The target is a bacterial antibiotic biosynthesis monooxygenase.

Target sequence: MSQIAIIVEFQLEPGKQAQFEKLIRAHAERSLKEEKGCLRFEVLQAIDSDGSLIADCIWLTELYESAEAVKEHEDSPRMPILGEAIGSLVANKRLIKAAII

Starting minibinder: SLISAANPLTSMIDENGGKLGIEYNVEKDTVFITFLWKGTYWSIDGDYDPKKDSVVIEFPKDDDPADAKEAFETLKKTFSENGVTLESYTIAQ

Folding the sequences together gives this model.
Amino acid sequence: MSQIAIIVEFQLEPGKQAQFEKLIRAHAERSLKEEKGCLRFEVLQAIDSDGSLIADCIWLTELYESAEAVKEHEDSPRMPILGEAIGSLVANKRLIKAAII
Amino acid sequence: SLISAANPLTSMIDENGGKLGIEYNVEKDTVFITFLWKGTYWSIDGDYDPKKDSVVIEFPKDDDPADAKEAFETLKKTFSENGVTLESYTIAQ
């Protein structure tokens, strides 16, 4: 049973970061609190090599104990609702799923 | 019970243009309510009493009190129609 990392890069519509952060922090907190298989869920402000903020770019890093835990997260009732709520805030999304080796 | 009411509650909210997700922790008798209504996303904590089929809920710290009251009254009406009492709410500090 391999632990699974999920990394998500969000490019946000201009001016939407504060609204997006409120929604995604609530989602992160809920995942950590209520999903036994959710081991880490971090909401990250993108920064450049000098440490300056990259506007409208938020990353998530998530760690799950197993592929089964990922499925339980993905199947939760809040996931499609969150997706609808953030849809107009997100210009582009890139998701990477990887097993810990 | 809250479990048997979850699908009817979701269907009723969906028919009225909202989205409702209910997640129940049987070990702790806690409930998470995700409610998208009138363009606002609500992440609500709750405590369920299975003997009374009742829930008390807490809205997040940043919620506007007037908006929370409206959301609560909408949820309370819908829950009551499905045999679950939403007793009261608070707003987190």
């Amino acid at each position: 049973m391999s632990q699974i990392a999920i990394i998500v890069e969000f490019q946000l519509e201009p001016g939407k970061q504060a609204q997006f952060e409120k929604l995604i922090r609530a989602h992160a907190e809920r995942s950590l609190k209520e999903e036994k298989g959710c081991l880490r869920f971090e909401v990250l402000q993108a920064i450049d090599s000098d440490g300056s903020l990259i506007a409208d770019c938020i990353w998530l890093t998530e760690l799950y104990e197993s592929a089964e835990a990922v499925k339980e997260h993905e199947d939760s009732p809040r996931m499609p609702i969150l997706g609808e709520a953030i849809g107009s805030l997100v210009a582009n999304k890139r998701l990477i799923k990887a097993a810990i080796i | 019970s809250l479990i048997s009411a979850a699908n009817p509650l979701t269907s009723m909210i969906d028919e009225n243009g909202g989205k409702l997700g209910i997640e129940y922790n049987v070990e702790k008798d806690t409930v998470f309510i995700t409610f998208l209504w009138k363009g606002t996303y609500w992440s609500i904590d709750g405590d369920y009493d299975p003997k009374k089929d009742s829930v008390v809920i807490e809205f997040p710290k940043d919620d506007d009190p007037a908006d929370a009251k409206e959301a609560f009254e909408t949820l309370k009406k819908t829950f009551s129609e499905n045999g679950v009492t939403l007793e009261s709410y608070t707003i987190a500090q």

All structures and outcomes here are computational predictions, and none has been tested experimentally.

The first variant, L20->Y + F32->W + Y41->F + I44->F, has much weaker predicted binding than the parent sequence, meaning the best design so far (here the starting binder). Binder Y41 originally rests against target L23, I81, L82 and A85, and phenylalanine keeps its ring but drops the hydroxyl. The model cannot place the variant reliably, so no single substitution can be blamed, and none is kept.

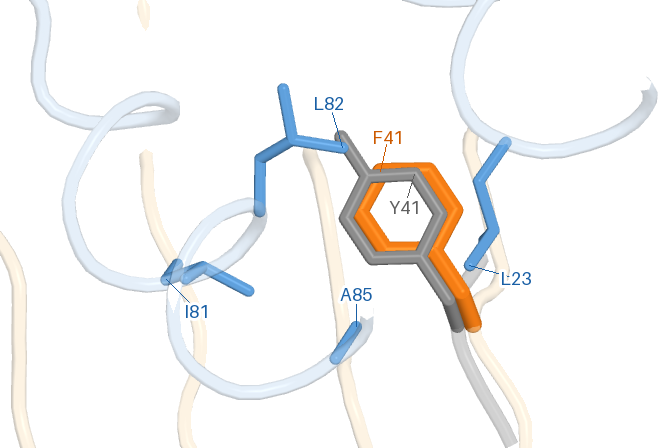
Binder Y41->F, with the old side chain in gray, the new one in orange, and target L23, I81, L82 and A85 in blue. Only one of the repeated predictions is pictured each time, with dashes for its possible hydrogen bonds; a bond that most other predictions lack is treated as absent in the text.

With I22->M + L36->M, predicted affinity is far lower. Binder position 22 only grazes target P77 either way. On strand 3, binder L36 contacts target I81, E84 and A85, whereas methionine loses I81, as does binder K19. The branched leucine may fit this hydrophobic spot better than a flexible, unbranched chain.

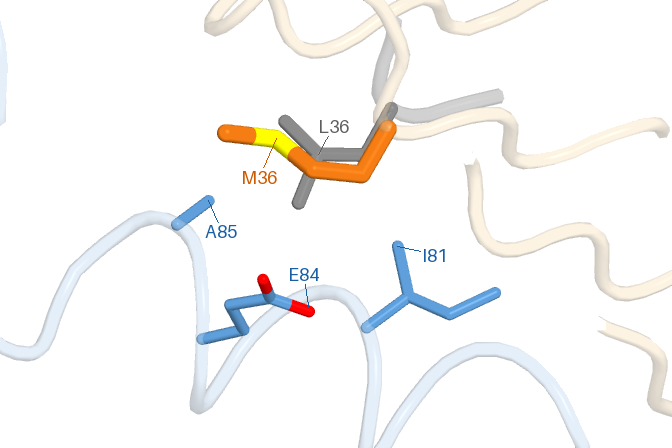
Binder L36->M beside target I81, E84 and A85.

F32->S + S43->D is predicted to stabilize the complex. Binder S32 still lies against target R30, as the phenylalanine does, and adds a hydrogen bond to it. On strand 4, binder D43 turns marginal contacts into packing with target A26 and a salt bridge to R30. Elsewhere, binder K19 gains a salt bridge to target E84, and binder E23 a hydrogen bond to target S76. Polar partners probably suit the arginine's charged tip, though the two contributions cannot be separated. This variant becomes the parent sequence.

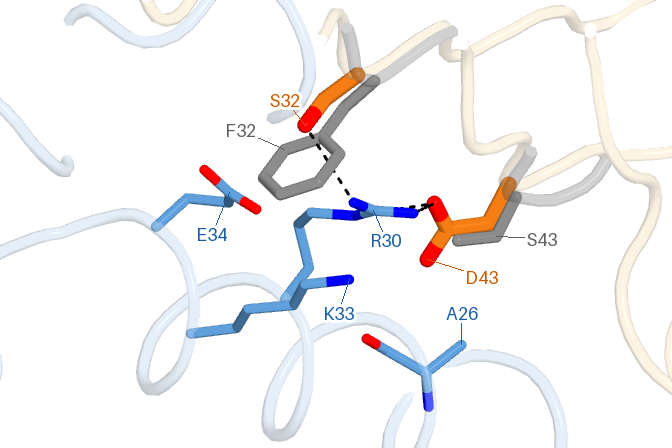
Binder F32->S + S43->D with target A26, R30, K33 and E34.

The predicted effect of E23->Y + T34->D is strongly negative. In the parent sequence, binder E23 engages target S76 and P77 and pairs with the charge of R78, while binder T34 sits against target R78 and I81. No dependable pose emerges for the variant. Tyrosine cannot form the salt bridge, and aspartate may be costly to bury beside an isoleucine.

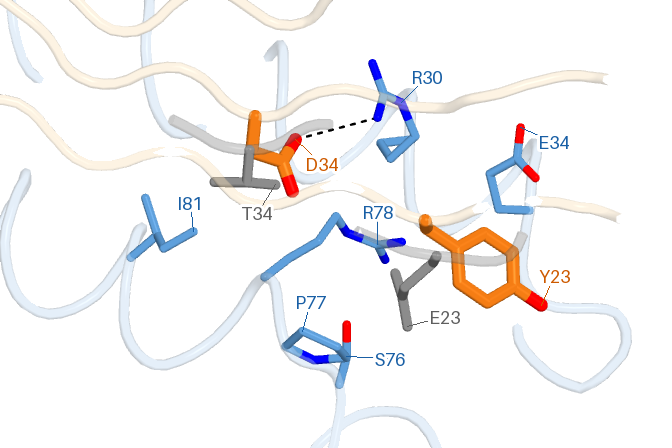
Binder E23->Y + T34->D near target S76, P77, R78 and I81.

By the model, S32->Y + T34->R + Y41->I + I44->L is much less likely to bind. Its placement is uncertain, leaving only the old contacts to reason from. Binder R34 would bring a positive charge toward target R78, binder Y32 could crowd target R30, and binder I41 may cover less of the patch around target L23 and L82 than tyrosine does.

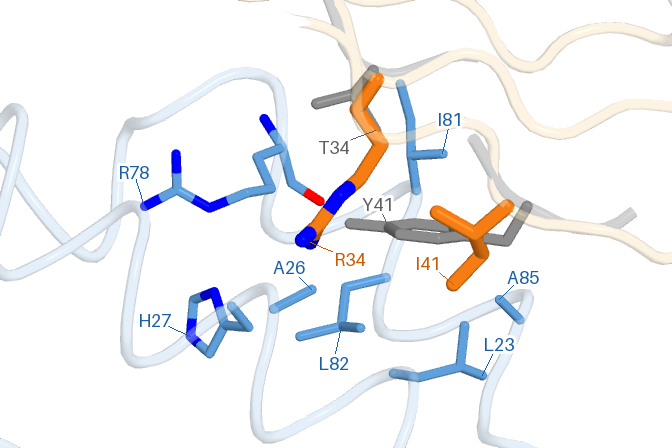
Binder Y41->I + T34->R laid onto the parent sequence's pose, with target L23, R78, I81, L82 and A85.

E23->V + S32->V makes predicted binding much weaker. Binder V23 still touches target P77 but has neither the hydrogen bond to S76 nor the salt bridge to R78. Binder V32 meets target R30 and E34 without hydrogen bonding, and binder L36 slips off target I81. Nonpolar contact seems a poor replacement for these polar bonds.

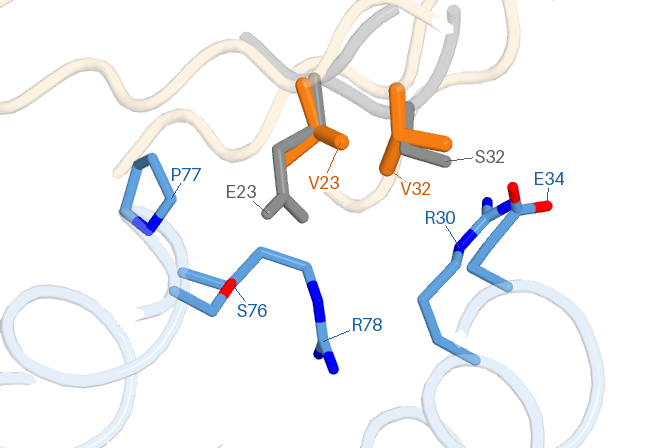
Binder E23->V + S32->V with target R30, E34, S76, P77 and R78.

For T10->M + G21->W + I22->V + D43->W, predicted affinity falls sharply. Binder positions 10, 21 and 22 have little or no target contact in the parent sequence, but D43 forms a salt bridge with target R30. The model settles on no clear arrangement, perhaps because that charge is gone and two bulky tryptophans must fit where small residues sit.

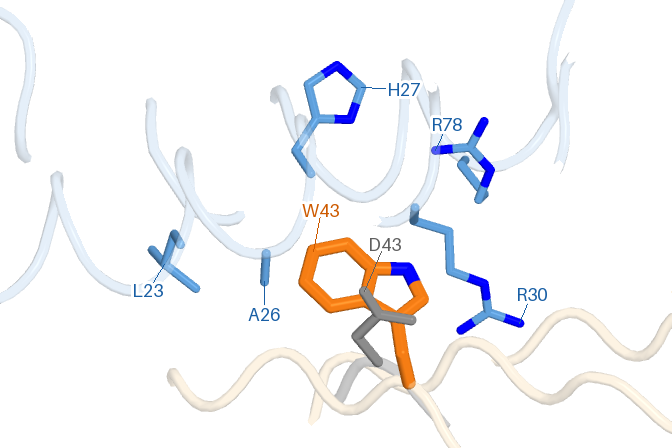
Binder D43->W among target L23, A26, H27, R30 and R78.

L9->V + G21->A + E23->L + Y41->K is predicted to destabilize the complex severely. The new contacts cannot be read with confidence. Leucine lacks the carboxylate that binder E23 offers target S76 and R78, and binder K41 would put a charge against hydrophobic target L23, I81 and L82. Either could mask any effect at binder positions 9 and 21, which only skim target P77 beforehand.

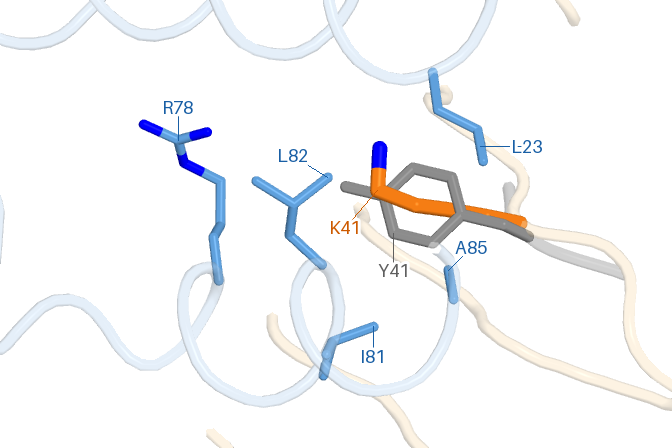
Binder Y41->K with target L23, R78, I81, L82 and A85.

The variant E23->Q + L36->I has far lower predicted affinity. Binder I36 retains leucine's contacts with target I81, E84 and A85, but neutral binder Q23 loses target R78 and merely brushes S76 and P77. Binder K19 also lets go of target I81 and E84, and binder S32 loses its hydrogen bond to target R30. Since glutamine is about the size of glutamate, the missing charge is a plausible cause, although isoleucine's different branching may contribute.

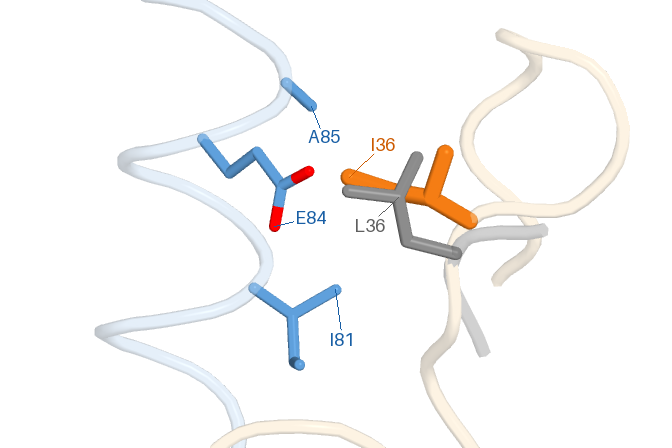
Binder L36->I next to target I81, E84 and A85.

T10->Y + K19->H + N25->K + D45->Y has a large negative predicted effect. The parent sequence has salt bridges from binder K19 to target E84 and from binder D45 to target R30 and K33, while binder T10 and N25 make little contact. The variant has no trustworthy pose, but a mostly neutral histidine and a tyrosine are unlikely to preserve those charge pairs.

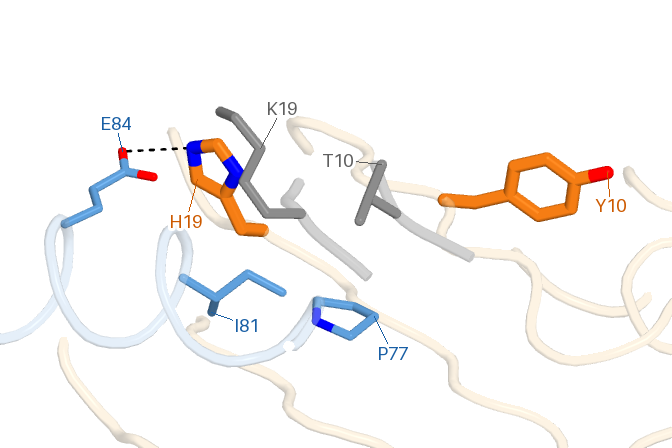
Binder K19->H + T10->Y with target P77, I81 and E84.

Predicted binding is much weaker with E23->D + L36->Y + Y41->F + D43->Q. How this variant sits on the target is unresolved. It shortens the acid that reaches target R78, neutralizes a partner of target R30, and reshapes both side chains covering target A85, so several losses may add together.

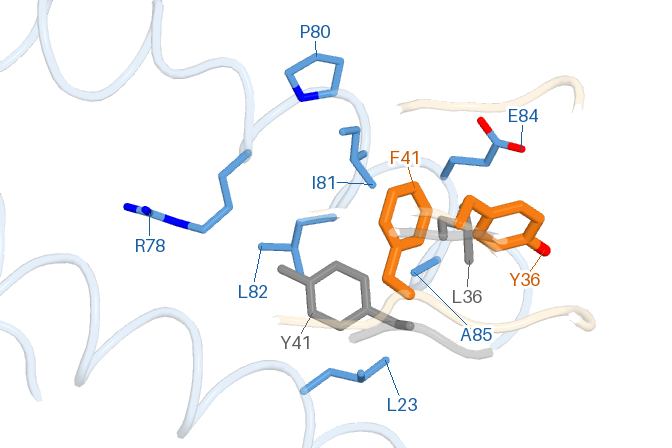
Binder Y41->F + L36->Y overlaid on the parent sequence's pose, with target L23, I81, L82, E84 and A85.

N25->D + D43->P leaves the design far less likely to bind, by the model. Binder P43 touches target A26 and R30 but forms no salt bridge, and binder position 25 loses its faint contact with target E34. Binder S32 shifts its hydrogen bond from target R30 to E34, and binder E23 ends up near the like charge of target E34. A new backbone hydrogen bond from binder I33 to target R30 apparently fails to compensate. Proline may also distort the strand.

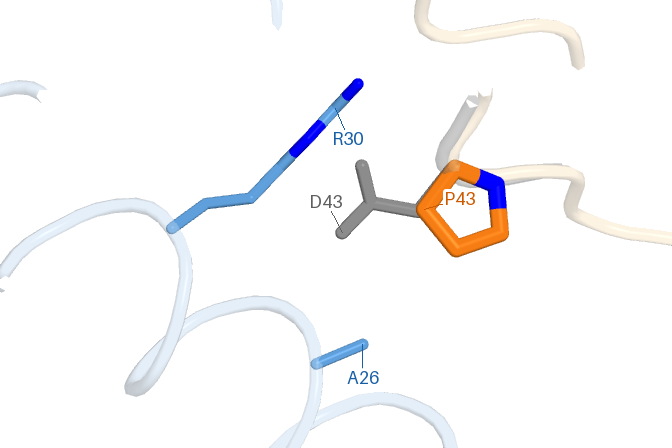
Binder D43->P beside target A26 and R30.

P8->M + E23->D lowers predicted affinity greatly. Binder P8, in a loop, leans on target P77, whereas methionine finds no lasting contact. Binder D23 keeps target P77 but loses the bonds to S76 and R78, and binder D45 comes close to the like-charged target E34. This suggests that position 23 needs reach as well as charge, though the lost proline contact may matter too.

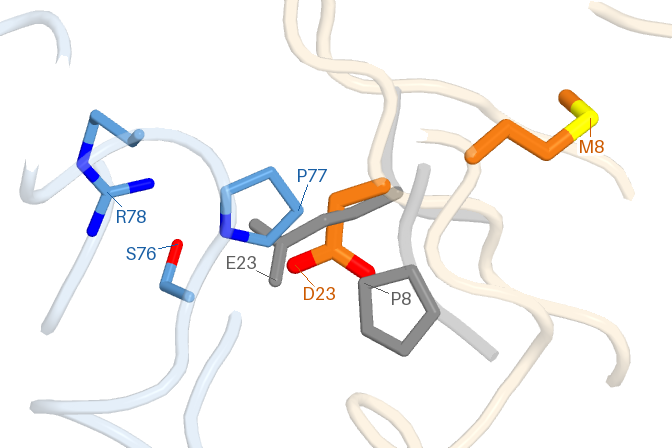
Binder E23->D + P8->M with target S76, P77 and R78.

K19->E + E23->S + L36->D + D43->E is predicted to be strongly destabilizing. The model gives no reliable geometry. Binder K19 and L36 both contact target I81 and E84 in the parent sequence, so acids there would probably repel the glutamate and suit the isoleucine poorly. Binder S23 also cannot form a salt bridge with target R78.

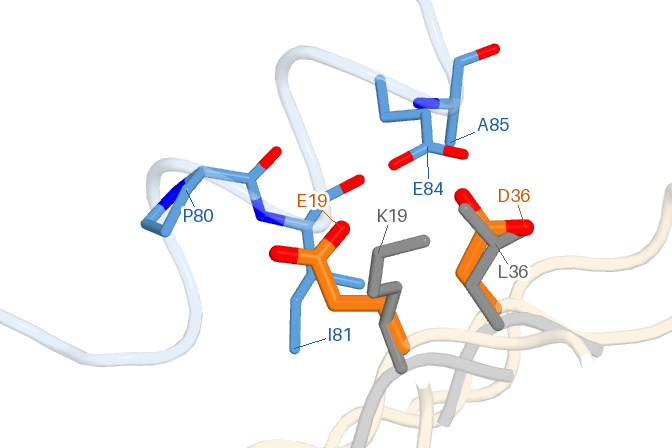
Binder L36->D + K19->E placed on the parent sequence's pose, with target P80, I81, E84 and A85.

With T10->I + E23->Y + T34->D + D43->A, the predicted effect is heavily negative. This variant repeats the earlier pair of substitutions facing target R78 and also removes the carboxylate that binder D43 presents to target R30. Its pose is again uncertain, consistent with weakened pairing at both arginines.

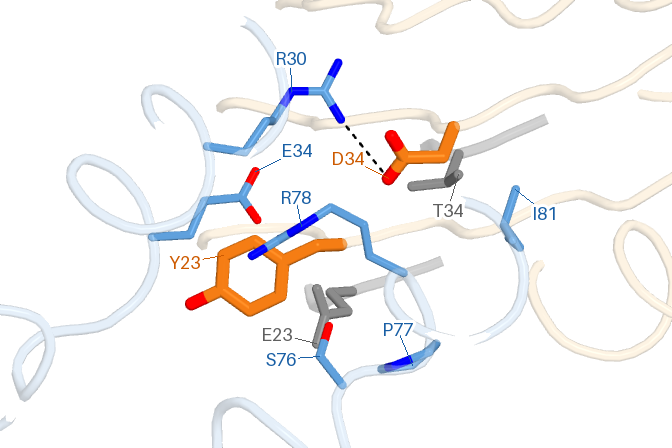
Binder T34->D + E23->Y shown with target R30, E34, S76, P77, R78 and I81.

L9->A + L20->A + E23->M + D45->G gives much weaker predicted binding. Both alanines remain as peripheral as the leucines they replace. Binder M23 lies along target S76, P77 and R78 without glutamate's polar bonds, and binder G45 gives up the salt bridges to target R30 and K33. The hydrogen bond from binder S32 to target R30 also goes, as does the contact of binder L36 with target I81. New hydrogen bonds, from binder K28 to the target K33 backbone and from binder T30 to target E34, seem too little to offset this.

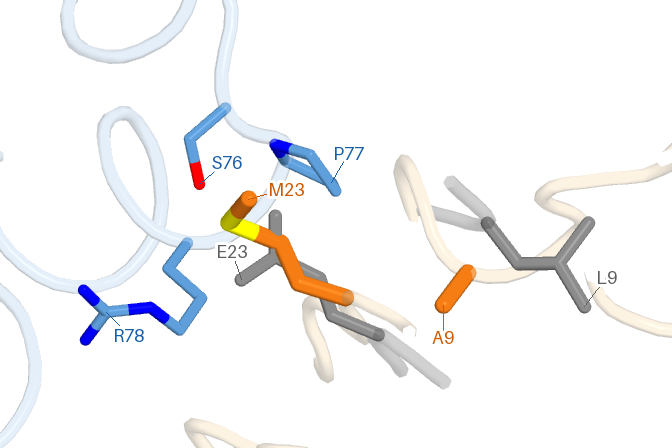
Binder E23->M + L9->A near target S76, P77 and R78.

The model finds L20->K + E23->K + L36->Q + I44->V much less likely to bind. No convincing pose is available. Reversing the charge of binder E23 would likely turn attraction to target R78 into repulsion, while binder Q36 would offer a polar amide where leucine covers target I81 and A85.

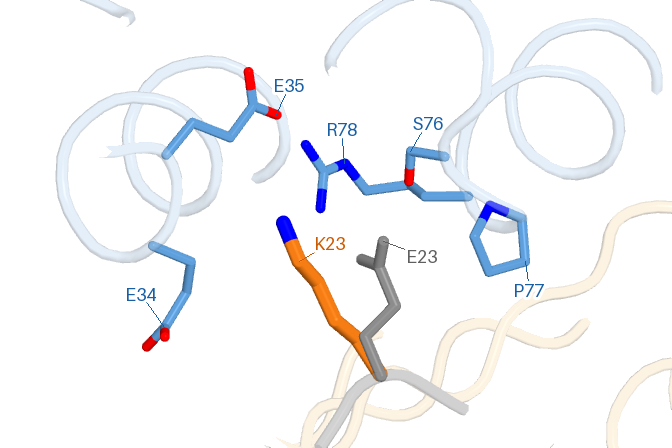
Binder E23->K superimposed on the parent sequence's pose, with target E34, E35, S76, P77 and R78.

For L9->K + D14->L + G21->A + K51->E, predicted affinity is higher. Glancing contacts become closer packing, with binder K9 on strand 1 against target P77, and binder A21 on strand 2 against target P77 and R78. Hydrogen bonds appear between binder N25 and target E34 and, through the backbone, between binder I44 and target R30. Binder positions 14 and 51 have no stable target contact before or after, so contacts cannot explain any part they play. Alanine's methyl may fill a small gap, but it also appears in the much poorer variant containing E23->L + Y41->K, so it does not ensure a gain. All four substitutions enter the parent sequence.

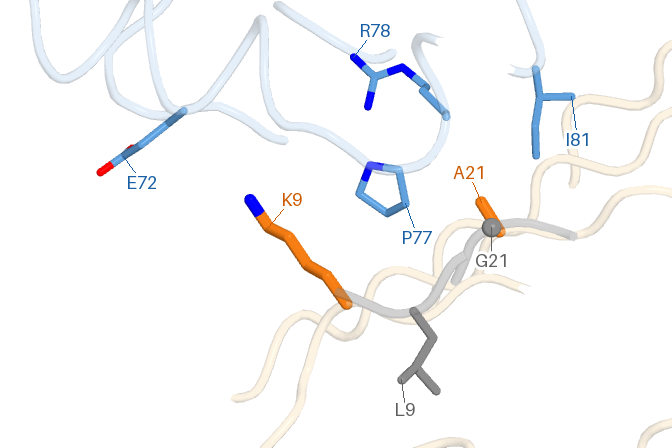
Binder G21->A + L9->K with target E72, P77, R78 and I81.

Against this parent sequence, K19->I + E23->I + E27->Q + L36->T is predicted to destabilize the complex greatly. Binder I19 contacts target P80 and I81 but loses the salt bridge to E84, and binder I23 retains only packing with target R78. Binder T36 hardly reaches target I81, while binder position 27 has no persistent contact either way. The hydrogen bonds from binder N25 and S32 disappear too. Lost charge pairs and thinner hydrophobic cover probably both contribute, and the parent sequence stands.

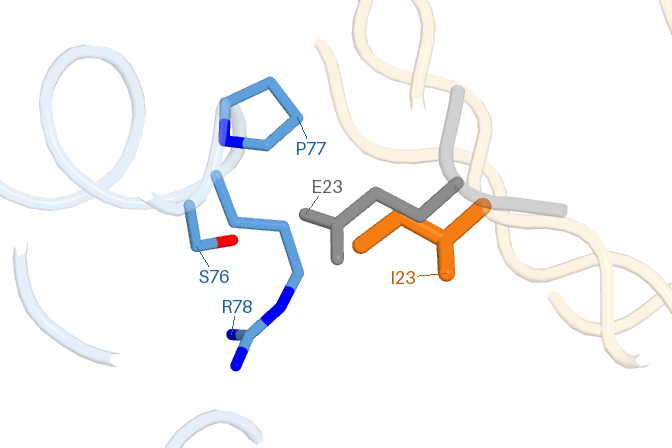
Binder E23->I beside target S76, P77 and R78.

The best design overall carries L9->K + D14->L + G21->A + F32->S + S43->D + K51->E. Its predicted binding is far stronger than that of the starting binder, and its interface is modelled with confidence.

Final sequence: SLISAANPKTSMILENGGKLAIEYNVEKDTVSITFLWKGTYWDIDGDYDPEKDSVVIEFPKDDDPADAKEAFETLKKTFSENGVTLESYTIAQ

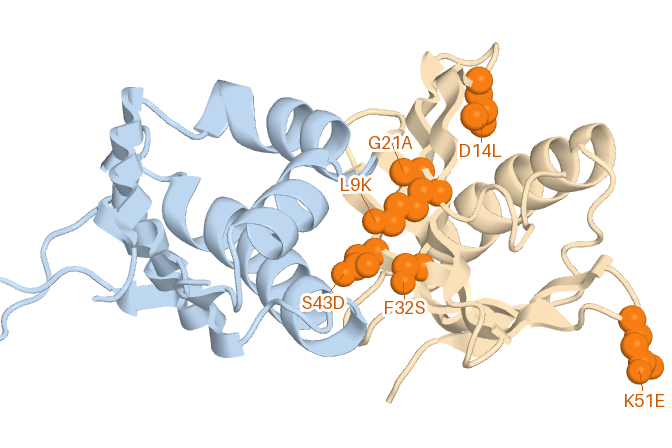
The whole final complex, with the target in pale blue, the binder in pale orange and the side chains that differ from the start as orange spheres.

The predictions favor a binder sheet that covers the target's hydrophobic helical patch and matches the charges around it. Binder Y41 supplies an aromatic ring for target L23, I81, L82 and A85, binder L36 a branched nonpolar chain for target I81, E84 and A85, and binder T34 a small, uncharged side chain against target R78 and I81. Around target R30, the favored binder residues are a small hydrogen-bonding serine at 32 and aspartates at 43 and 45, supported by a backbone hydrogen bond at 44. Binder D45 also pairs with target K33, binder N25 hydrogen bonds to target E34, and binder K19 provides a positive partner for target E84.

At target S76, P77 and R78, the predictions favor glutamate at binder position 23, apparently for both its charge and its length, with a compact A21 and K9 packing nearby. Every variant that replaces binder E23, L36 or Y41 has much weaker predicted binding, even when the replacement is chemically similar. Those substitutions always come with others, so each preference is an inference. On the same evidence, the predictions argue against trading salt bridges for nonpolar contact, putting charges on the hydrophobic patch or beside like charges, crowding binder positions 21, 32 and 43 with large aromatic rings, and placing proline in the strand that faces target R30.